# Mutating a minibinder against a RimI-like acetylase

The target is a ribosomal protein S18 acetylase RimI-like enzyme from Bacteroidota.

Target sequence: MINIRKADIDDVITISKLGRITFSDTFESFFNDKNDLLDYLEDIFSEKRIHDSILKAESIYWIAFYDSIPVGYAKVKLDFTSQLIIPPNTCYLDKIYVVKKFISKGIGKELHKILMQEIIALKYQRIWLSVLKENQNAINFYHKKGYQIISQYSQNIGSQKFDFFVMALNLDEKAT

Starting binder sequence: EEMIEVDEELLQEAVDKLTDEQKEGLKEKLQDRDAETMMERMLVIIKFFEENGLTKLLKSVIRR

The predicted pose of the binder on its target:
Amino acid sequence: MINIRKADIDDVITISKLGRITFSDTFESFFNDKNDLLDYLEDIFSEKRIHDSILKAESIYWIAFYDSIPVGYAKVKLDFTSQLIIPPNTCYLDKIYVVKKFISKGIGKELHKILMQEIIALKYQRIWLSVLKENQNAINFYHKKGYQIISQYSQNIGSQKFDFFVMALNLDEKAT
Amino acid sequence: EEMIEVDEELLQEAVDKLTDEQKEGLKEKLQDRDAETMMERMLVIIKFFEENGLTKLLKSVIRR
């Protein structure tokens, strides 16, 4: 049984652990040097970083449970835009992850459904994200939801260059 | 419809031209918005330029 709720400060330790596990599940095979991965995990998913992030009004986290076991989470950043981006009411889908053992139970679909309901209720008009080009499963997931590739970029993580797509979904056309 | 493209090297050059006080303010904004990836950092930096009236720097990093 899938249960999803907004996360709060009491969930910081759990989300830090979920973040480290799920990022490793997805990306370990793409890193040539494991130390680059470990350094990234400590930087991005530390308890302090999650603690400070979850308290910000413009960040929303959700935590997903399967039979009372925490198995996934999502994060959206509200109003993550500039004057250069149209429409101005834009959110960023920062993270949506499910533990590998629980993939294909519909948890990712339910997480995305819940966060979309929230941002539509808040009157946002667009949502976008970055996804590793080699992460075909995630790209397929977003394409099925109606996201379109609008740009691409590369960045270094540690000693290694990674290539990303930027994908976006306009909410006004899909609000019915 | 398409996102305006920003050159990463030009963006870094523009950031390097900031005063020490502006660099500290940008660092605080990057932490405040929890900017992790290059795309996230780019958006926060551009917003910072807009908010601080740094129009010349902003124009230097934008492609059409």
């Amino acid at each position: 049984m899938i249960n999803i709720r907004k996360a709060d400060i009491d969930d910081v330790i759990t989300i830090s652990k979920l973040g480290r596990i799920t990022f490793s599940d997805t990306f370990e095979s793409f890193f040539n040097d494991k130390n680059d991965l470990l350094d990234y995990l400590e930087d991005i998913f530390s308890e302090k970083r999650i603690h400070d992030s979850i308290l910000k009004a413009e960040s929303i986290y959700w935590i997903a449970f399967y039979d009372s076991i925490p198995v996934g989470y999502a994060k959206v950043k509200l109003d993550f835009t500039s004057q250069l981006i149209i429409p101005p009411n834009t959110c960023y889908l920062d993270k949506i992850y499910v533990v590998k053992k629980f993939i294909s139970k519909g948890i990712g679909k339910e997480l995305h459904k819940i966060l979309m309901q929230e941002i539509i209720a808040l009157k946002y008009q667009r949502i976008w994200l970055s996804v590793l080009k080699e992460n075909q499963n995630a790209i397929n997931f977003y394409h099925k939801k109606g996201y379109q590739i609008i740009s691409q970029y590369s960045q270094n993580i540690g000693s290694q260059k990674f290539d990303f797509f930027v994908m976006a979904l306009n909410l006004d056309e899909k609000a019915t | 419809e398409e996102m305006i493209e920003v050159d990463e090297e030009l963006l870094q050059e523009a950031v390097d031209k900031l005063t020490d006080e502006q660099k500290e303010g940008l660092k605080e904004k990057l932490q405040d918005r929890d900017a992790e990836t290059m795309m996230e950092r780019m958006l926060v930096i551009i917003k910072f330029f807009e908010e601080n009236g740094l129009t010349k720097l902003l124009k230097s990093v934008i492609r059409r």

None of these binders was made or tested; their structures and binding effects are all predictions.

## 1. I4K + E36K

My read on I4K + E36K was a probable large loss in affinity against the starting design, the first baseline. Binder I4 had rested against target L84, while binder E36 had formed a salt bridge with target K95. The mutant could not be placed reliably, so its contacts were unknown. Plausibly, one lysine spoiled a hydrophobic contact and the other turned attraction into repulsion.

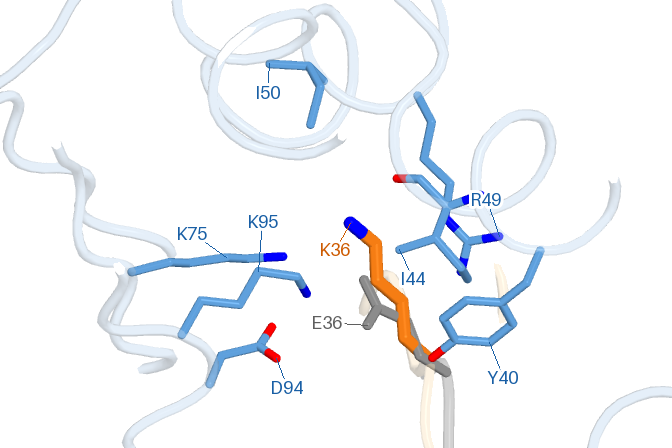
E36K overlaid on the baseline pose near target I44, R49, D94 and K95, with the old side chain gray, the new one orange and target residues blue. Dashes in these pictures mark polar contacts in a single prediction; only those that persist from model to model count as bonds in the text.

## 2. L43W

The L43W substitution was predicted to reduce affinity. L43, in the binder's third helix, had nestled against the aromatic rings of target F80 and W128. No dependable pose emerged with tryptophan, which suits hydrophobic surroundings but may have been too bulky here.

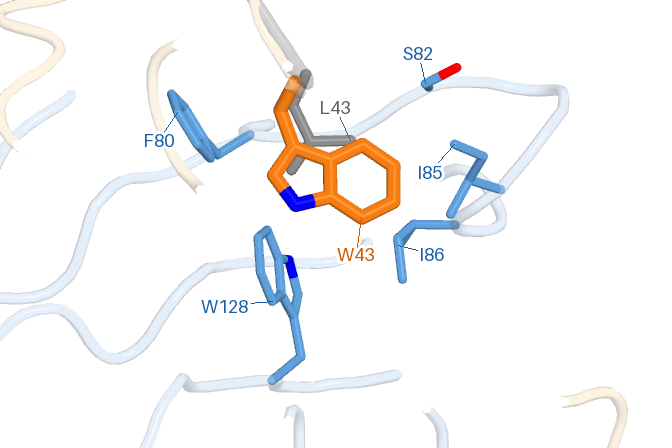
L43W beside target F80, S82, I85, I86 and W128.

## 3. D34E

Swapping in D34E was expected to make a stronger binder, and this mutant became the baseline. In its binder loop, D34 had formed salt bridges with target R49 and K75, but also sat near the negative target D94. Glutamate kept the K75 bridge and the hydrogen bonds to target S53 and K77, gave up R49 and reached target K56. Its extra methylene probably helped by carrying the charge clear of D94.

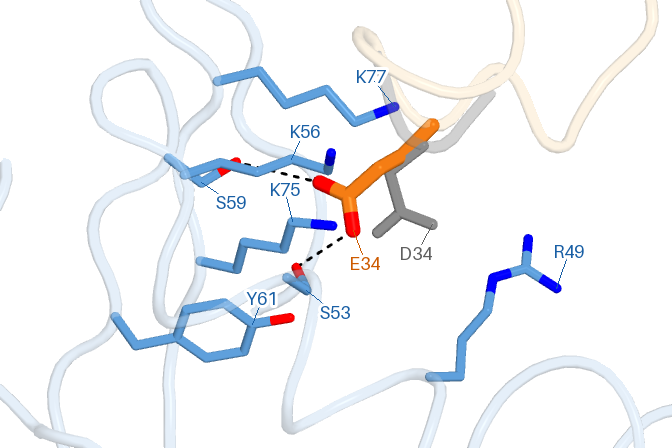
D34E among target R49, S53, K56, K75 and K77.

## 4. I4F + L43M

Set against the baseline, I4F + L43M was far superior in predicted binding, and both mutations were carried forward. Binder loop residue 4 left target L84 to lie against target I85, I86, I150 and S151, its backbone hydrogen bonding to the last two. Binder M43 kept most of leucine's contacts but lost target I86. The ring's broader hydrophobic contact looked the likelier source of the gain, though this pair could not establish that.

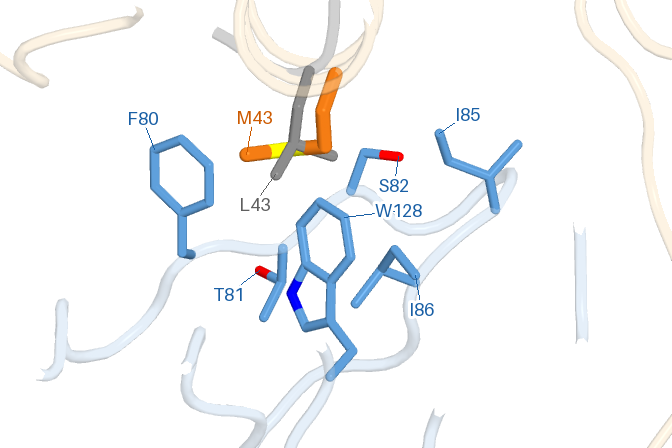
L43M with target F80, T81, S82, I85, I86 and W128.

## 5. F4L

I read F4L as a probable large loss in affinity. Leucine preserved the backbone hydrogen bonds to target I150 and S151, but its packing shrank to target I85 alone. This single mutation suggested that backbone pairing was not enough: the binder loop seemed to need a side chain broad enough to span target I85, I86 and I150.

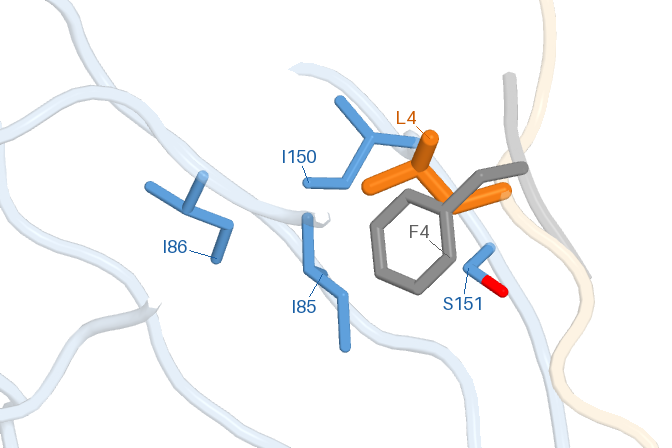
F4L beside target I85, I86, I150 and S151.

## 6. E1A + T37L

The E1A + T37L substitutions sharply reduced predicted affinity. At the binder's N terminus, E1 had formed a salt bridge with target R126 and touched target I150. Binder loop residue T37 had only grazed target Y92, Y153 and Q155. Alanine cannot form that bridge, and leucine may have crowded the loop, but without a trustworthy pose both explanations remained guesses.

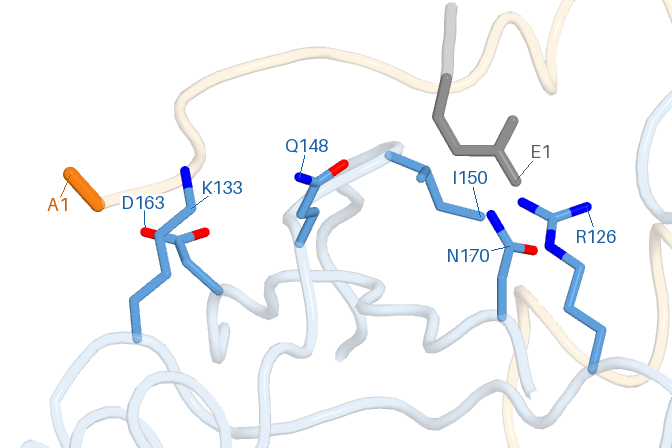
E1A overlaid on the baseline pose near target R126, Q148 and I150.

## 7. E34K + L58E

Introducing E34K + L58E was expected to leave a much weaker binder. Binder E34 had paired with target K75 and hydrogen bonded to target S53 and S59; L58, in the binder's fourth helix, had just brushed target L84. The mutant's placement was uncertain. A lysine would probably be repelled among target K56, K75 and K77, and a glutamate is a poor partner for L84.

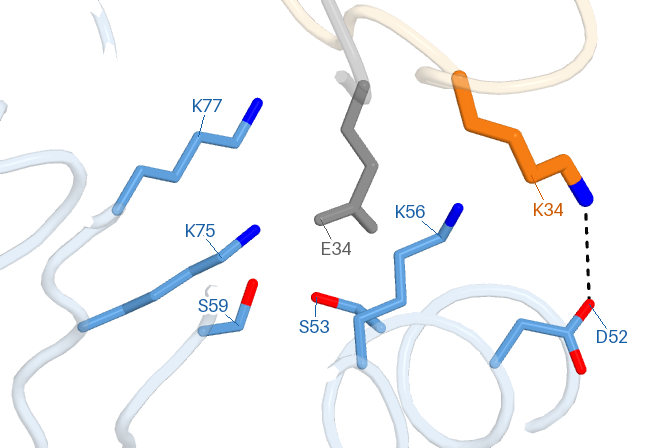
E34K among target S53, K56, S59, K75 and K77.

## 8. E8R + I62N

Compared with the baseline, E8R + I62N was far inferior in modelled binding. In the binder's first helix, R8 gained a hydrogen bond to the backbone of target S154, which E8 had hardly reached. Near the binder's C terminus, N62 traded isoleucine's packing against target L84 and I85 for a hydrogen bond to the L84 backbone. Binder E1 also lost its bridge to target R126. The new hydrogen bonds apparently did not repay these losses.

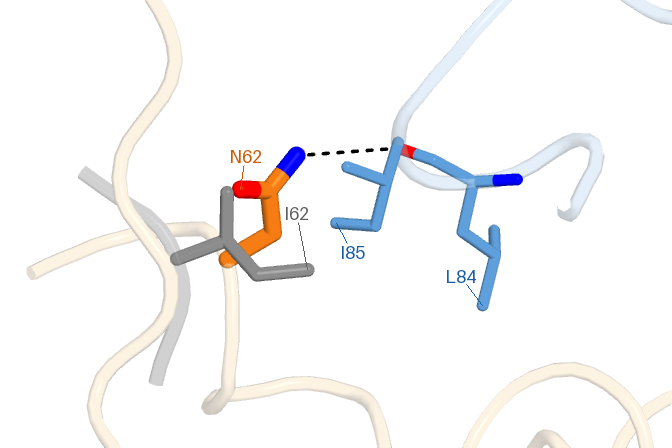
I62N beside target L84 and I85.

## 9. E34L + E36D

My reading of E34L + E36D was a likely steep drop in affinity. These binder loop glutamates had both formed salt bridges, E34 with target K75 and E36 with target R49 and K95. No reliable complex emerged. Leucine removed a charge, and the shorter aspartate may have fallen short of its partners, but their effects could not be separated.

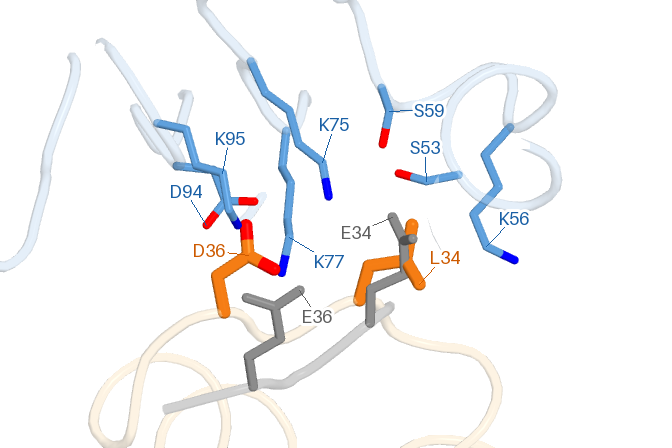
E34L + E36D overlaid on the baseline pose near target S53, K75, D94 and K95.

## 10. R33L + E34W

The R33L + E34W substitutions were predicted to reduce affinity greatly. R33, ending the binder's second helix, had hydrogen bonded to the backbone of target L78 and D79 and leaned on target F80; leucine merely skimmed target E58 and K77. Binder W34 lay against target R49, without the bridge to target K75 or the bonds to target S53 and S59. Hydrophobic bulk seemed a poor replacement for this polar network.

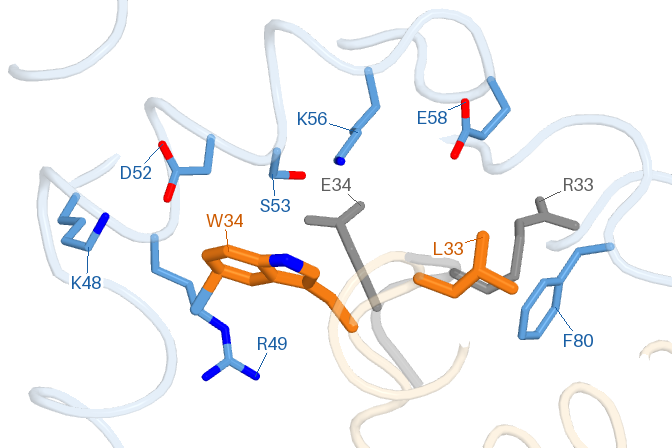
R33L + E34W with target R49, S53, K56, E58 and F80.

## 11. E34K + T55I

Swapping in E34K + T55I gave a much weaker predicted binder. The charge reversal near target K75 now accompanied a change in the binder's fourth helix, where T55 had scarcely met target L84. Again the pose was unresolved. Two poor mutants sharing E34K cast suspicion on the lysine, although it was never tried alone.

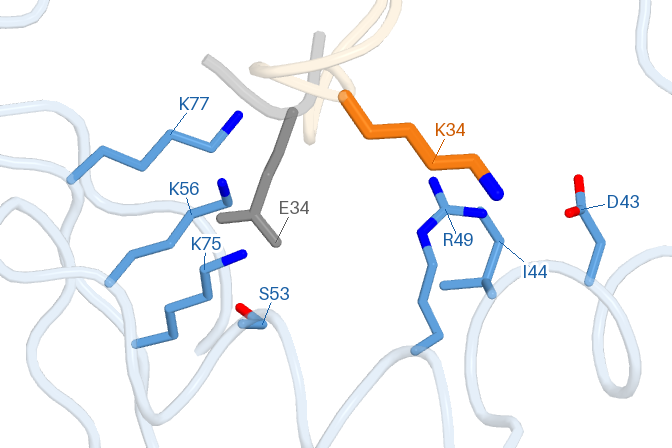
E34K overlaid on the baseline pose near target R49, S53, K56, K75 and K77.

## 12. M39T

Set against the baseline, M39T was far inferior in computed binding. From the binder's third helix, M39 had reached target W128, Y153 and V166. Threonine lost V166, and neighbouring binder E40 lost its hydrogen bond to target Y92. Methionine's length probably mattered, and a β-branched threonine is also generally less comfortable in a helix.

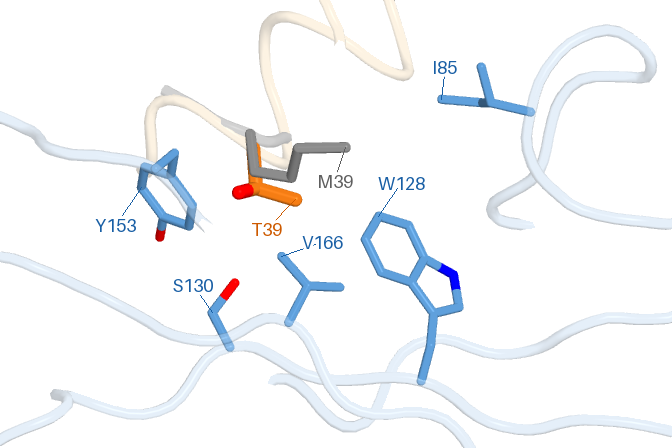
M39T beside target W128, Y153 and V166.

## 13. M3L + R33F

I read M3L + R33F as a probable large loss in affinity. Binder loop residue 3 kept target I150 but let go of I149. Binder F33 touched target K77 and F80 but lacked arginine's hydrogen bonds. Nearby, binder D32 lost a salt bridge to target K56, and binder E34 its bond to target S53. As in mutant 10, losing the arginine may have hurt, though neither mutant isolated it.

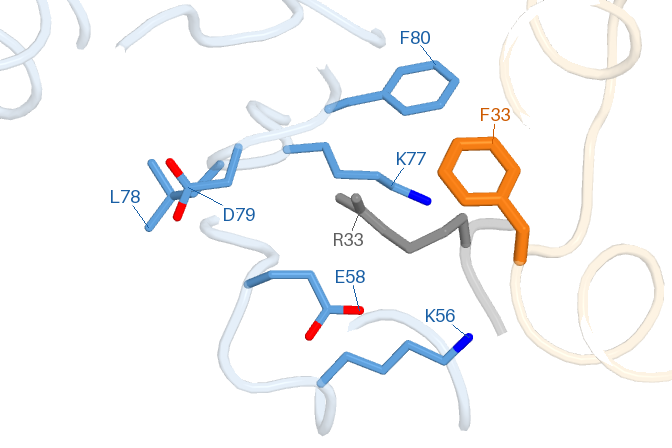
R33F with target K77, L78, D79 and F80.

## 14. I62V

The I62V substitution was predicted to be roughly neutral for affinity, so the baseline stayed. Valine, one carbon smaller, still met target L84 and I85. Elsewhere, binder L58 gained contact with target L84, while binder E50 lost it and binder F4 lost target I86. Unlike asparagine in mutant 8, valine preserved the hydrophobic contact, which seemed sufficient here.

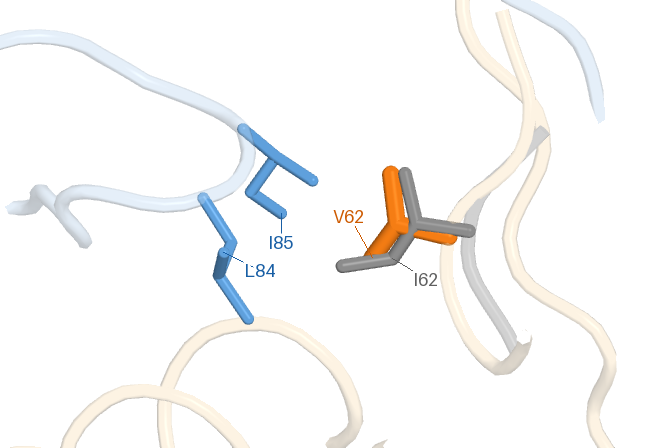
I62V beside target L84 and I85.

## 15. E36S + V44Y

Introducing E36S + V44Y was expected to leave a far weaker binder. Binder S36 hydrogen bonded to target D94, removing a like-charge pairing but surrendering the bridges to target R49 and K95. In the binder's third helix, Y44 kept target F80 and added a hydrogen bond to target K77, while binder R33 lost its own bond to that lysine. The missing salt bridges offered a plausible explanation, though tyrosine's bulk may have contributed.

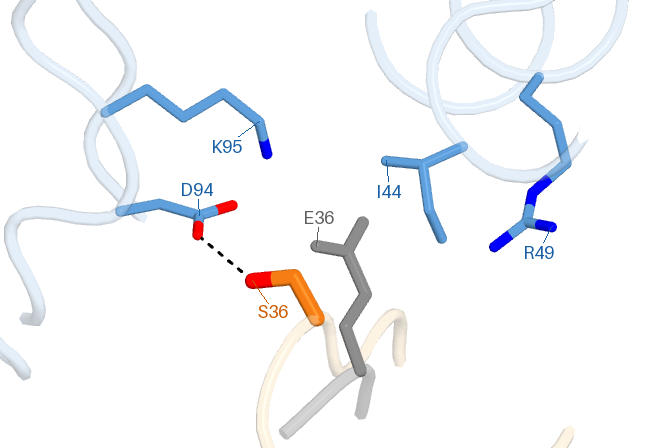
E36S among target I44, R49, D94 and K95.

## 16. M43V + I62V

Compared with the baseline, M43V + I62V was superior in predicted binding, and both mutations were kept. Binder V43 retained target F80, T81, I85 and W128 but released target S82, which binder I46 picked up. Binder V62 held target L84 and I85, and binder V6 gained I85. Since I62V alone had been about neutral, the gain probably involved M43V, whose compact side chain may have let its neighbours settle closer.

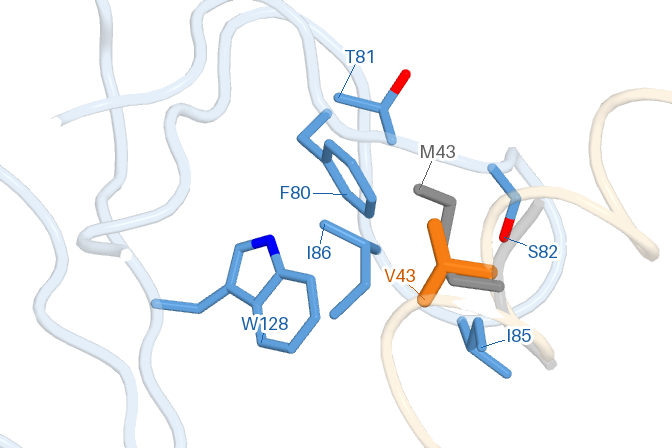
M43V with target F80, T81, S82, I85 and W128.

## 17. V43M + L58M

My read on V43M + L58M was a probable large loss in affinity. Binder M43 added contacts with target S82 and I86, yet binder M58 nearly lost target L84. Binder V6, I46 and K47 also lost their packing against target I85, L84 and S82, respectively. Extra contact at one position seemed to cost the surrounding fit, although either methionine could have been responsible.

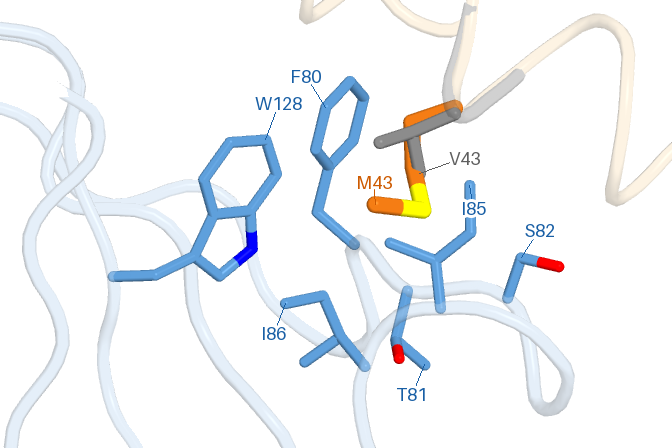
V43M with target F80, S82, I85, I86 and W128.

## The final design and what the target wants

Mutant 16 was the best overall, with far better predicted binding than the start and a confidently modelled interface. Its net changes were I4F + D34E + L43V + I62V.

Final binder sequence: EEMFEVDEELLQEAVDKLTDEQKEGLKEKLQDREAETMMERMVVIIKFFEENGLTKLLKSVVRR

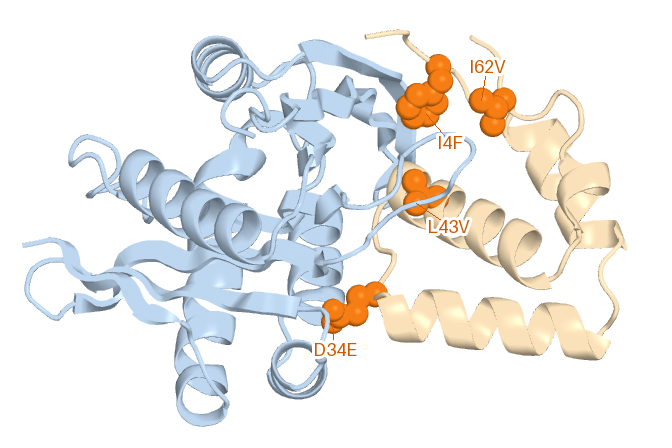
The final complex, with the target pale blue, the binder pale orange and the side chains of I4F + D34E + L43V + I62V as orange spheres.

The predictions favored hydrophobic side chains sized to their sites. Binder position 4 did best with an aromatic ring spanning target I85, I86 and I150, and position 39 with a long methionine reaching target W128, Y153 and V166. A compact valine suited binder position 43, against target F80 and W128. Around target L84, the favored designs kept binder L58 and either isoleucine or valine at 62.

They also favored a charged binder segment: R33 bonding to the backbone of target L78 and D79, glutamate rather than aspartate at 34 facing target K75, and E36 bridging target R49 and K95.

The clearest things to avoid in the binder were leucine at 4, threonine at 39 and tryptophan at 43, each predicted to weaken binding on its own. Paired mutations also argued, less directly, against removing or reversing the charges at binder positions 1, 33, 34 and 36, and against facing target L84 with polar side chains at 58 or 62.